# Side-chain changes in a nanobody against a DUF427 protein

The target is a DUF427 domain-containing protein from Gammaproteobacteria.

Target sequence: MSDRPIKQPGPDHPIDIHPTPGRVVVIADGAIVADSRATLTVSEAGLPDVYYIPRADTDLSLLTPTPLKTYCPYKGEASYFSLPGEQGENAVWSYPKPFPAVAQIKEYLAFYPERVEDIRILPEA

Starting nanobody, numbered sequentially rather than by an antibody scheme: QLQLVESGGGLVQAGGSMRLSCAASRNIQFYAVGWHRQAPGKQRELVAKINGGRTDYADSVKGRFTISRDNTKNTVYLQMNSLKVEDTAVYYCAAFGYMSANGYWGQGTQVTVSS

This is the structural model for those sequences.
Amino acid sequence: MSDRPIKQPGPDHPIDIHPTPGRVVVIADGAIVADSRATLTVSEAGLPDVYYIPRADTDLSLLTPTPLKTYCPYKGEASYFSLPGEQGENAVWSYPKPFPAVAQIKEYLAFYPERVEDIRILPEA
Amino acid sequence: QLQLVESGGGLVQAGGSMRLSCAASRNIQFYAVGWHRQAPGKQRELVAKINGGRTDYADSVKGRFTISRDNTKNTVYLQMNSLKVEDTAVYYCAAFGYMSANGYWGQGTQVTVSS
Repeated sequence: MSDRPIKQPGPDHPIDIHPTPGRVVVIADGAIVADSRATLTVSEAGLPDVYYIPRADTDLSLLTPTPLKTYCPYKGEASYFSLPGEQGENAVWSYPKPFPAVAQIKEYLAFYPERVEDIRILPEA
Repeated sequence: QLQLVESGGGLVQAGGSMRLSCAASRNIQFYAVGWHRQAPGKQRELVAKINGGRTDYADSVKGRFTISRDNTKNTVYLQMNSLKVEDTAVYYCAAFGYMSANGYWGQGTQVTVSS
């Protein structure tokens, strides 16, 4: 634990956080899990963009905390939740104590597109 | 499971235009989606990629090719203008999610540019 590296974003590993235009809706096992116009987009290095949704726009009663933790040297330790349905195990992650470079996503929820029934961004009208 | 189907390929004369379509079986808005091509005897190469609102292109196609996405149809397009014989290849659509290191690939569509 004390040996885990801490790295800063920079030209070799850029991290950009910006508001997601439009409305993000997440569906799992026939239920709307999240519906937000306040989602943040994280663009990190060469990775696919990840969309972080505020808990206020999420039906937390559908989320079950799990013991899984993972570690990112740029973002900190992630905690996980499961969703209902066969694909839902550890389908959601969050950074409760993110490193300062990504403080904006503190306690926001991110979803694996492969583990939800549907996730979509609807344009602003 | 995400499935991708390419269409729109065929024979075209040099200098012509063609639009490829990649239809997805589910919403691909949260995926990085790209077009790759493989000419006979060559390695598969990335041609164009769309990731969120950002697009990237191989140097060999910049200014001639445009990638775009229609999220209401779960479809990604590759508009190819000013085609050259060197653009002859099988074109593949691929989608990459955060968990899908190998990606989801279509079966490809042939583009043949004749002089």

All structures and binding outcomes here come from computation, not measurement.

1. What does Gln29→Arg + Met99→Pro do to the starting nanobody? The mutant is predicted to bind more weakly. In the parent, the best design so far, Gln29 in CDR1 lies against target Ile121 and hydrogen-bonds to its backbone, while Met99 in CDR3 rests on target Tyr112, Glu114 and Arg115. The mutant cannot be placed reliably on the target. Arginine brings positive charge near target Arg120 and proline restricts the loop, so either change could be responsible.

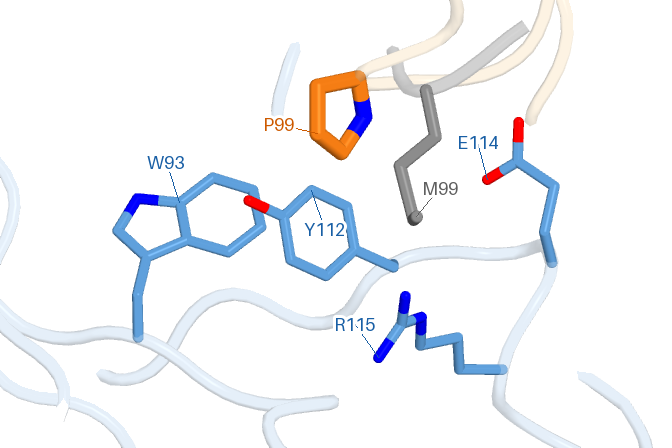
Met99→Pro is overlaid on the parent's pose near target Tyr112, Glu114 and Arg115, with the old side chain gray, the new one orange and the target blue. Each close-up shows one of several predicted models, with close polar atoms joined by dashes; the text counts only contacts that most of the models share.

2. How does Arg54→His in CDR2 fare? It scores below the parent. Arg54 forms a hydrogen bond with target Ser43 and a salt bridge with target Asp49. Histidine is shorter and mostly neutral, so it probably cannot maintain both, although its own position is uncertain.

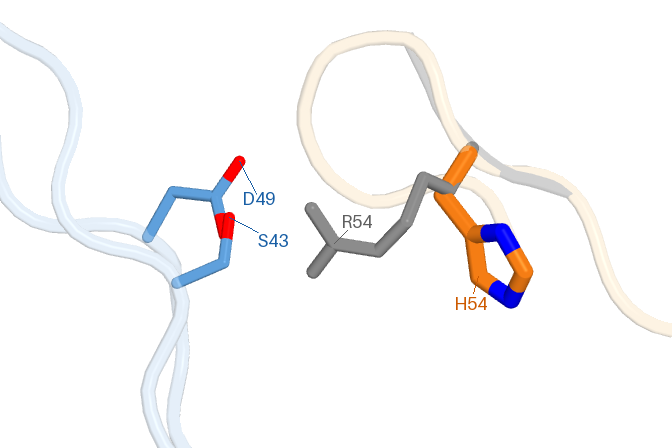
Arg54→His is overlaid on the parent's pose beside target Ser43 and Asp49.

3. What follows from Phe30→Asn in CDR1? Predicted affinity decreases. The phenylalanine ring touches target Tyr51, Pro113, Ile119, Arg120 and Ile121, a largely nonpolar patch. No dependable pose emerges for the mutant, but a strongly polar amide plausibly suits this surface poorly.

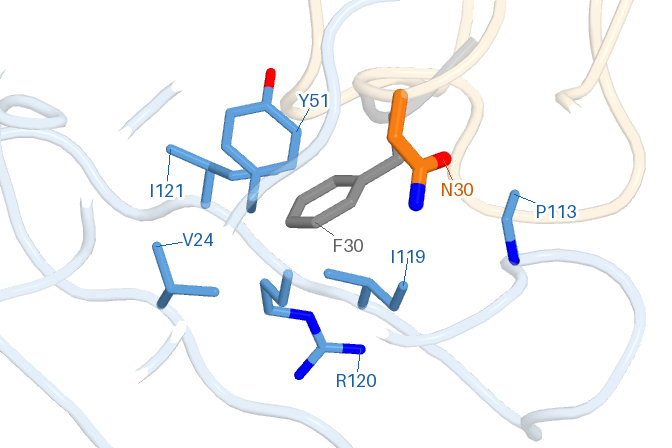
Phe30→Asn is shown among target Tyr51, Pro113, Ile119, Arg120 and Ile121.

4. What is the effect of Ala32→Leu in CDR1? It brings a large predicted gain, and this mutant becomes the parent. Alanine and leucine both sit against target Pro48, so the position acquires no new partner. The larger aliphatic side chain may cover the proline ring more fully and shield more nonpolar surface from water.

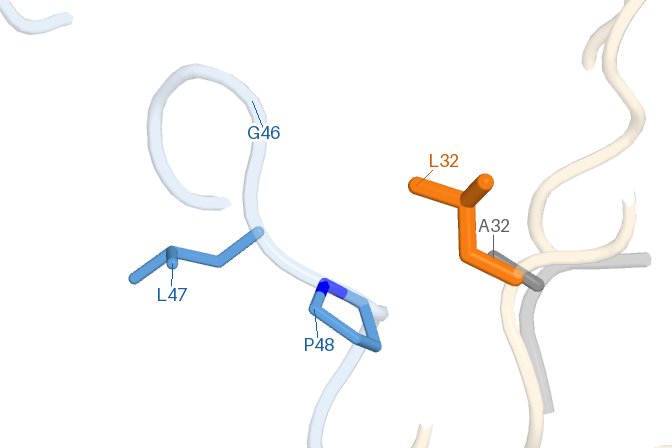
Ala32→Leu is shown beside target Gly46, Leu47 and Pro48.

5. With Leu32 in place, how does Tyr31→Phe + Gly97→Tyr compare? The modelled interaction gets much weaker. The parent's Tyr31 lies against target Pro113 and Glu114, and Gly97 in CDR3 only grazes target Pro48 and Glu114. The mutant's contacts are unresolved. Position 31 loses just a hydroxyl while position 97 gains a whole ring, which suggests crowding at 97, though this pair alone cannot establish it.

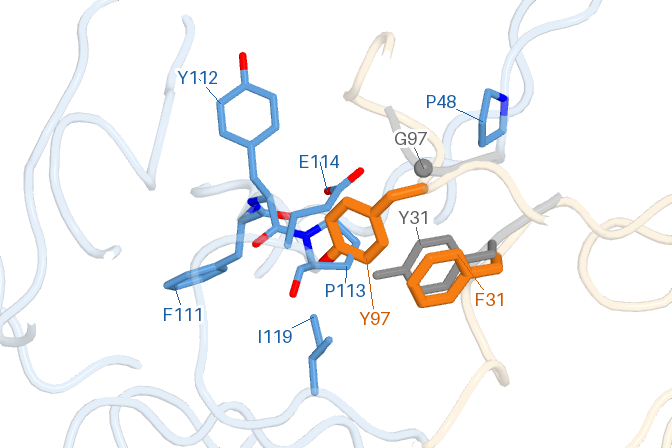
Tyr31→Phe + Gly97→Tyr is overlaid on the parent's pose near target Pro48, Pro113 and Glu114.

6. What happens with Phe30→Leu + Leu32→Trp? The result is a predicted loss. Leu30 retains target Tyr51, Pro113 and Ile119 as neighbours and adds Asp49, but gives up Arg120 and Ile121. Trp32 still meets target Pro48. Elsewhere, binder Gln29 gains a hydrogen bond to target Tyr51, but binder Asn27 loses its bond to the backbone of target Ile119. Binder Asn51 also loses its contact with target Pro48 and its bond to the Asp49 backbone. These disturbances may explain the loss, which cannot be assigned to either change alone.

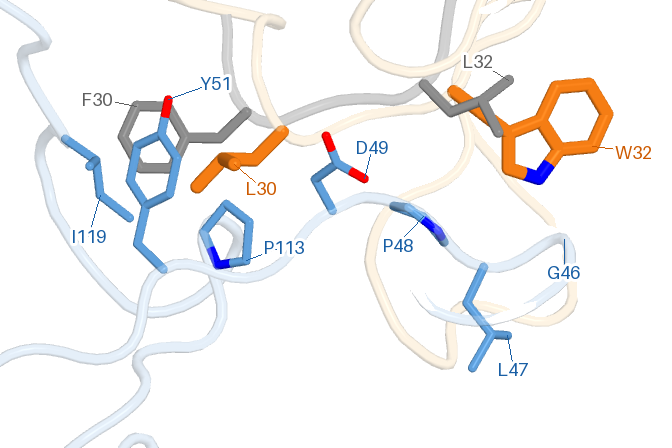
Phe30→Leu + Leu32→Trp is shown with target Pro48, Asp49, Tyr51, Pro113 and Ile119.

7. Where does Gln29→Asp + Phe96→Tyr stand? It scores far below the parent. Gln29 normally touches target Ile121 and bonds to its backbone, whereas Phe96 in CDR3 hardly reaches target Pro48. Aspartate is shorter than glutamine and lacks its amide donor, so that bond may be lost. With no trustworthy model of the complex, the added hydroxyl at 96 remains a possible cause too.

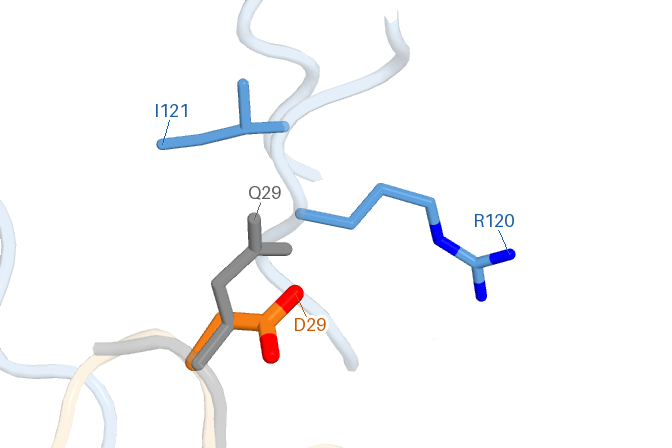
Gln29→Asp is overlaid on the parent's pose beside target Arg120 and Ile121.

8. What does Asn51→Asp in CDR2 do? Predicted affinity decreases sharply. Asn51 hydrogen-bonds to the backbone of target Leu47 and Asp49 and leans on Pro48 between them. The mutant's placement is uncertain, but chemistry suggests a reason. Aspartate has nearly the same shape, yet its side chain cannot donate a hydrogen bond and would put negative charge near target Asp49.

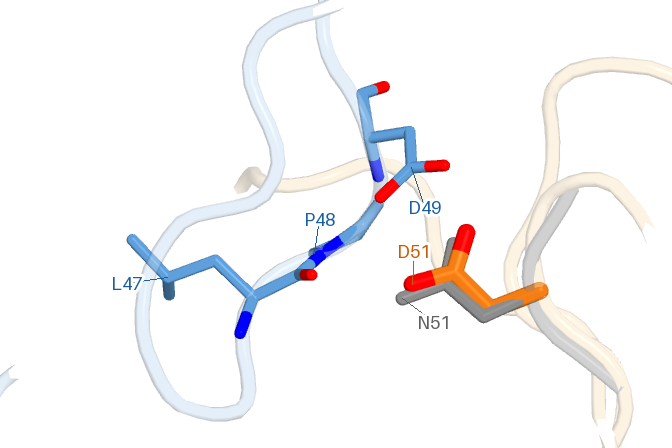
Asn51→Asp is overlaid on the parent's pose at target Leu47, Pro48 and Asp49.

9. How does the nanobody respond to Arg26→Phe in CDR1? It is predicted to bind far more weakly. Arg26 hydrogen-bonds to the backbone of target Pro113, Val116 and Glu117, a task suited to a long side chain ending in several donors. Phenylalanine has no such donors and presumably forfeits this network, though the mutant has no settled pose to inspect.

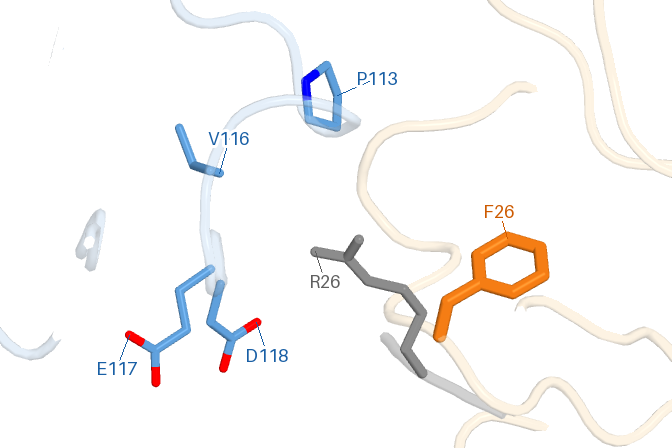
Arg26→Phe is overlaid on the parent's pose near target Pro113, Val116 and Glu117.

10. What comes of Asn27→Trp + Gly97→Trp? A large predicted loss follows. In the parent, Asn27 bonds to the backbone of target Ile119, in a strand, and Gly97 just brushes target Pro48 and Glu114. Neither tryptophan can be located with confidence. A broken bond at 27, excess bulk at 97, or both could account for the result.

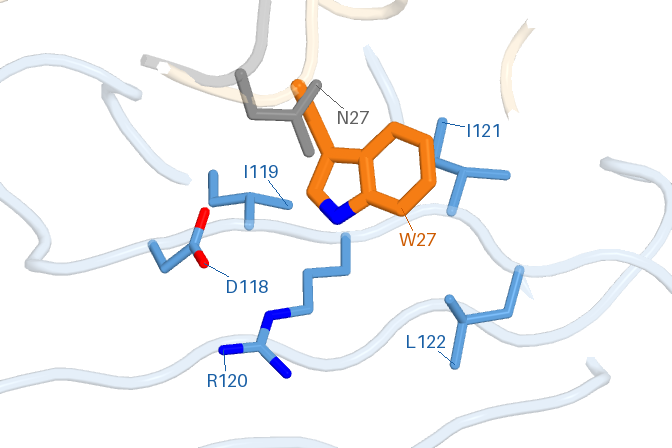
Asn27→Trp is shown along target Asp118, Ile119, Arg120 and Ile121.

11. How does Phe30→Thr compare with the parent? It is predicted to bind much more tightly, and Thr30 is carried forward with Leu32. Of the ring's former target partners, threonine keeps Tyr51 and Ile119, while binder Asn27 gains a hydrogen bond to target Asp118. A compact, branched side chain may let CDR1 settle against the strand while still offering a methyl group to the nonpolar patch. Smaller size alone seems insufficient, since asparagine gives a predicted loss here, as does leucine paired with Trp32.

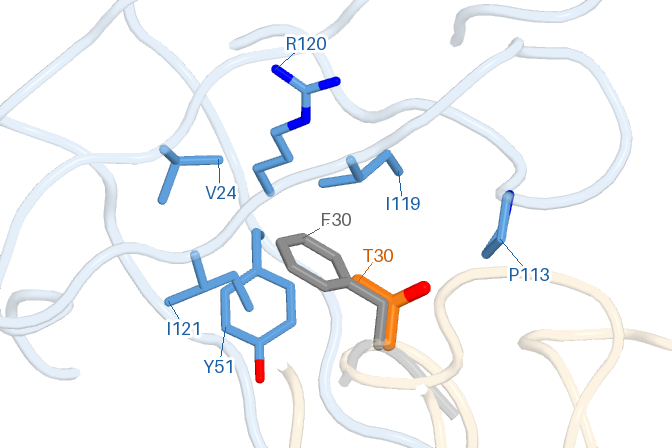
Phe30→Thr is shown among target Tyr51, Pro113, Ile119, Arg120 and Ile121.

12. What does Asn27→Arg do in this new parent? The modelled interaction gets weaker. Asn27 hydrogen-bonds to target Asp118 and the Ile119 backbone. Arginine instead forms a salt bridge with Asp118 and lies against both it and target Arg120, bringing two positive charges close together. Binder Gln29 also loses its bond to the backbone of target Ile121. The salt bridge apparently does not repay the repulsion and the lost bonds.

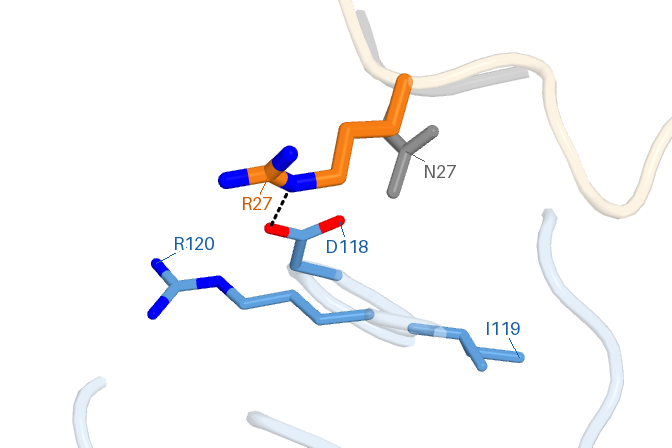
Asn27→Arg is shown beside target Asp118, Ile119 and Arg120.

13. What about Gln29→Arg on its own? This mutant scores below the parent. Position 29 trades its contacts with target Ile121 for a salt bridge to Asp118, a bond to the Ile119 backbone, and packing against Ile119 and the like-charged Arg120. Binder Asn27 shifts its backbone partner from target Ile119 to Glu117, to which binder Arg26 loses its bond. Binder Tyr98 and Met99 gain contacts with target Glu114, but the rearranged CDR1 network and the charge repulsion probably outweigh them.

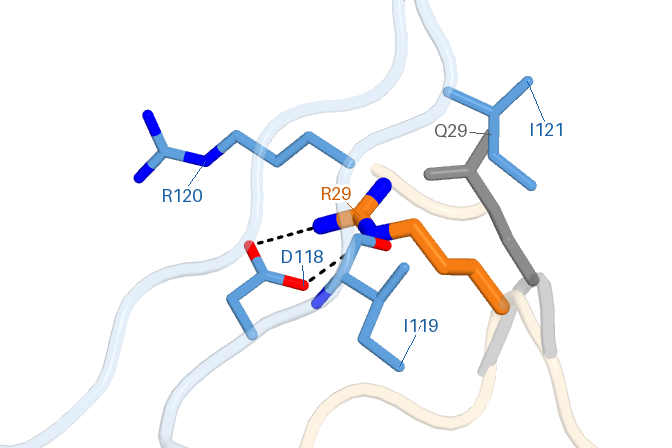
Gln29→Arg is shown with target Asp118, Ile119, Arg120 and Ile121.

14. What is the effect of Tyr31→Phe alone? Predicted affinity is essentially unchanged, and the parent keeps Tyr31. Either ring rests on target Pro113, and phenylalanine also touches Glu114. The backbone of binder Tyr98 gains a bond to target Glu114, while binder Arg26 loses one to the backbone of target Glu117. The hydroxyl seems dispensable, which points to Gly97→Tyr as the likelier cause of the loss in mutant 5, although that mutant has a different parent.

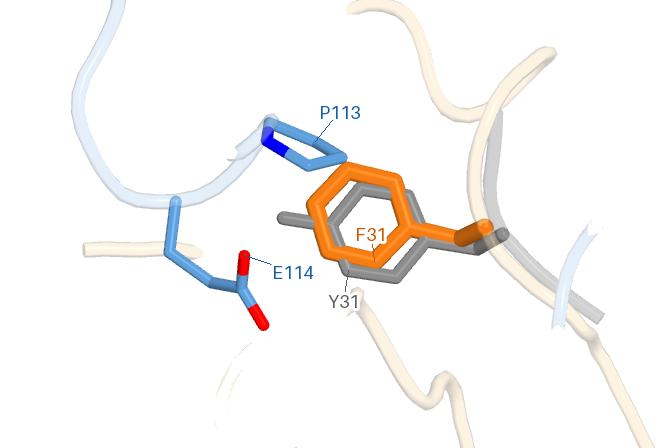
Tyr31→Phe is shown beside target Pro113 and Glu114.

15. How does Arg54→Ala fare? The modelled interaction becomes far weaker. A methyl group can replace neither the hydrogen bond to target Ser43 nor the salt bridge to target Asp49, and the mutant finds no convincing position on the target. Together with the histidine result, this suggests that arginine's reach and charge matter here.

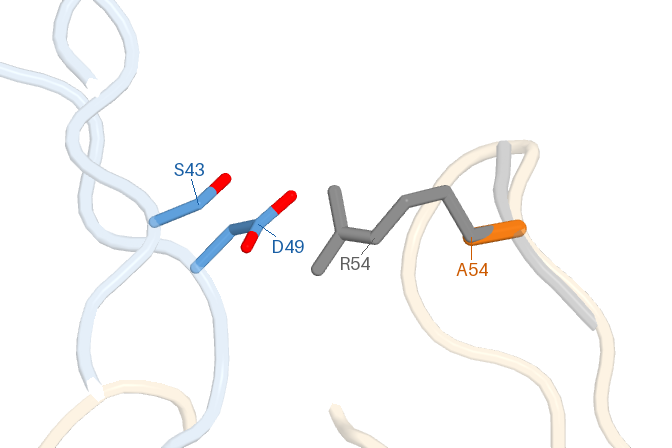
Arg54→Ala is overlaid on the parent's pose beside target Ser43 and Asp49.

16. What happens with Ile28→Val + Gly97→Ala? Predicted affinity increases, and both changes are kept. Position 28 has no lasting target contact as either residue. Where Gly97 only skims target Pro48, Ala97 sits against target Glu114, and neighbouring binder Tyr98 gains contact with Pro48. The methyl group may fill a gap too small for an aromatic ring, but Val28 could also help by shaping CDR1, so neither change can take sole credit.

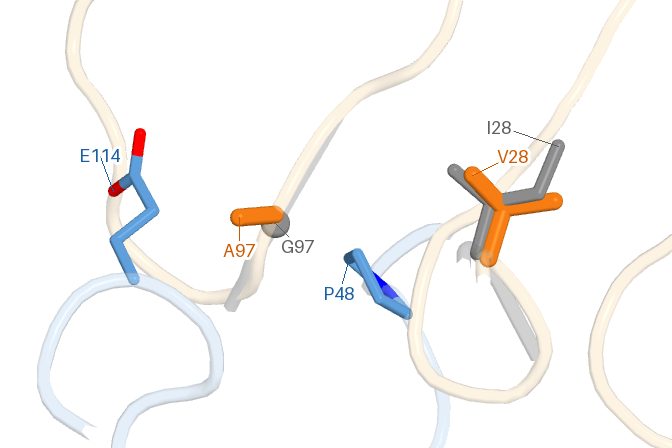
Ile28→Val + Gly97→Ala is shown with target Pro48 and Glu114.

The best design overall carries Ile28→Val + Phe30→Thr + Ala32→Leu + Gly97→Ala. It is predicted to bind far more tightly than the starting nanobody, and its interface is modelled with confidence.

Final sequence: QLQLVESGGGLVQAGGSMRLSCAASRNVQTYLVGWHRQAPGKQRELVAKINGGRTDYADSVKGRFTISRDNTKNTVYLQMNSLKVEDTAVYYCAAFAYMSANGYWGQGTQVTVSS

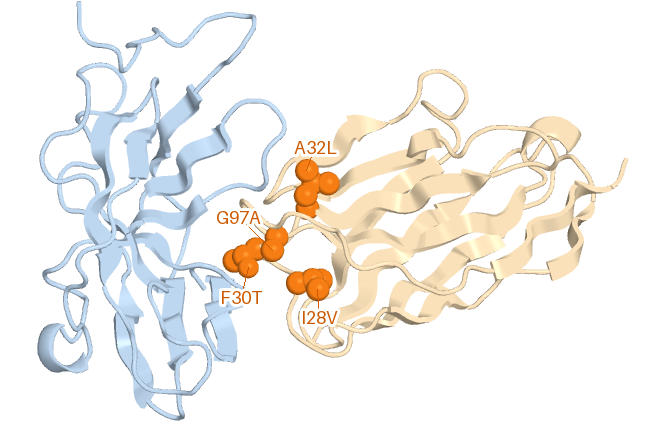
The final complex is shown with the target pale blue, the nanobody pale orange and the side chains that differ from the start as orange spheres.

Against this target, the predictions favor a binder that hydrogen-bonds to exposed backbone in two regions. In the first, binder Arg26 reaches the backbone of target Pro113, Val116 and Glu117, Asn27 that of Ile119, and Gln29 that of Ile121, with Asn27 also bonding to target Asp118. In the second, the neutral amide of binder Asn51 engages the backbone of target Leu47 and Asp49, supported by the long, positive Arg54 at target Ser43 and Asp49.

Around these polar contacts, the predictions favor closely fitted packing: threonine at binder position 30 against target Tyr51, Pro113 and Ile119, tyrosine or phenylalanine at 31 on target Pro113, and leucine at 32 on target Pro48. Alanine at 97, tested only with Val28, fits beside target Glu114. In the final model, binder Tyr98 covers target Leu47, Pro48, Val50 and Trp93, and binder Tyr104 bonds to target Glu114, though no mutant tests either tyrosine.

The predictions argue against replacing binder Arg26 or Arg54, placing an acid at 51 or asparagine at 30, and putting arginine at 27 or 29 next to target Arg120. Large aromatic residues at binder positions 32 and 97 also look unfavorable, although that evidence comes only from paired changes.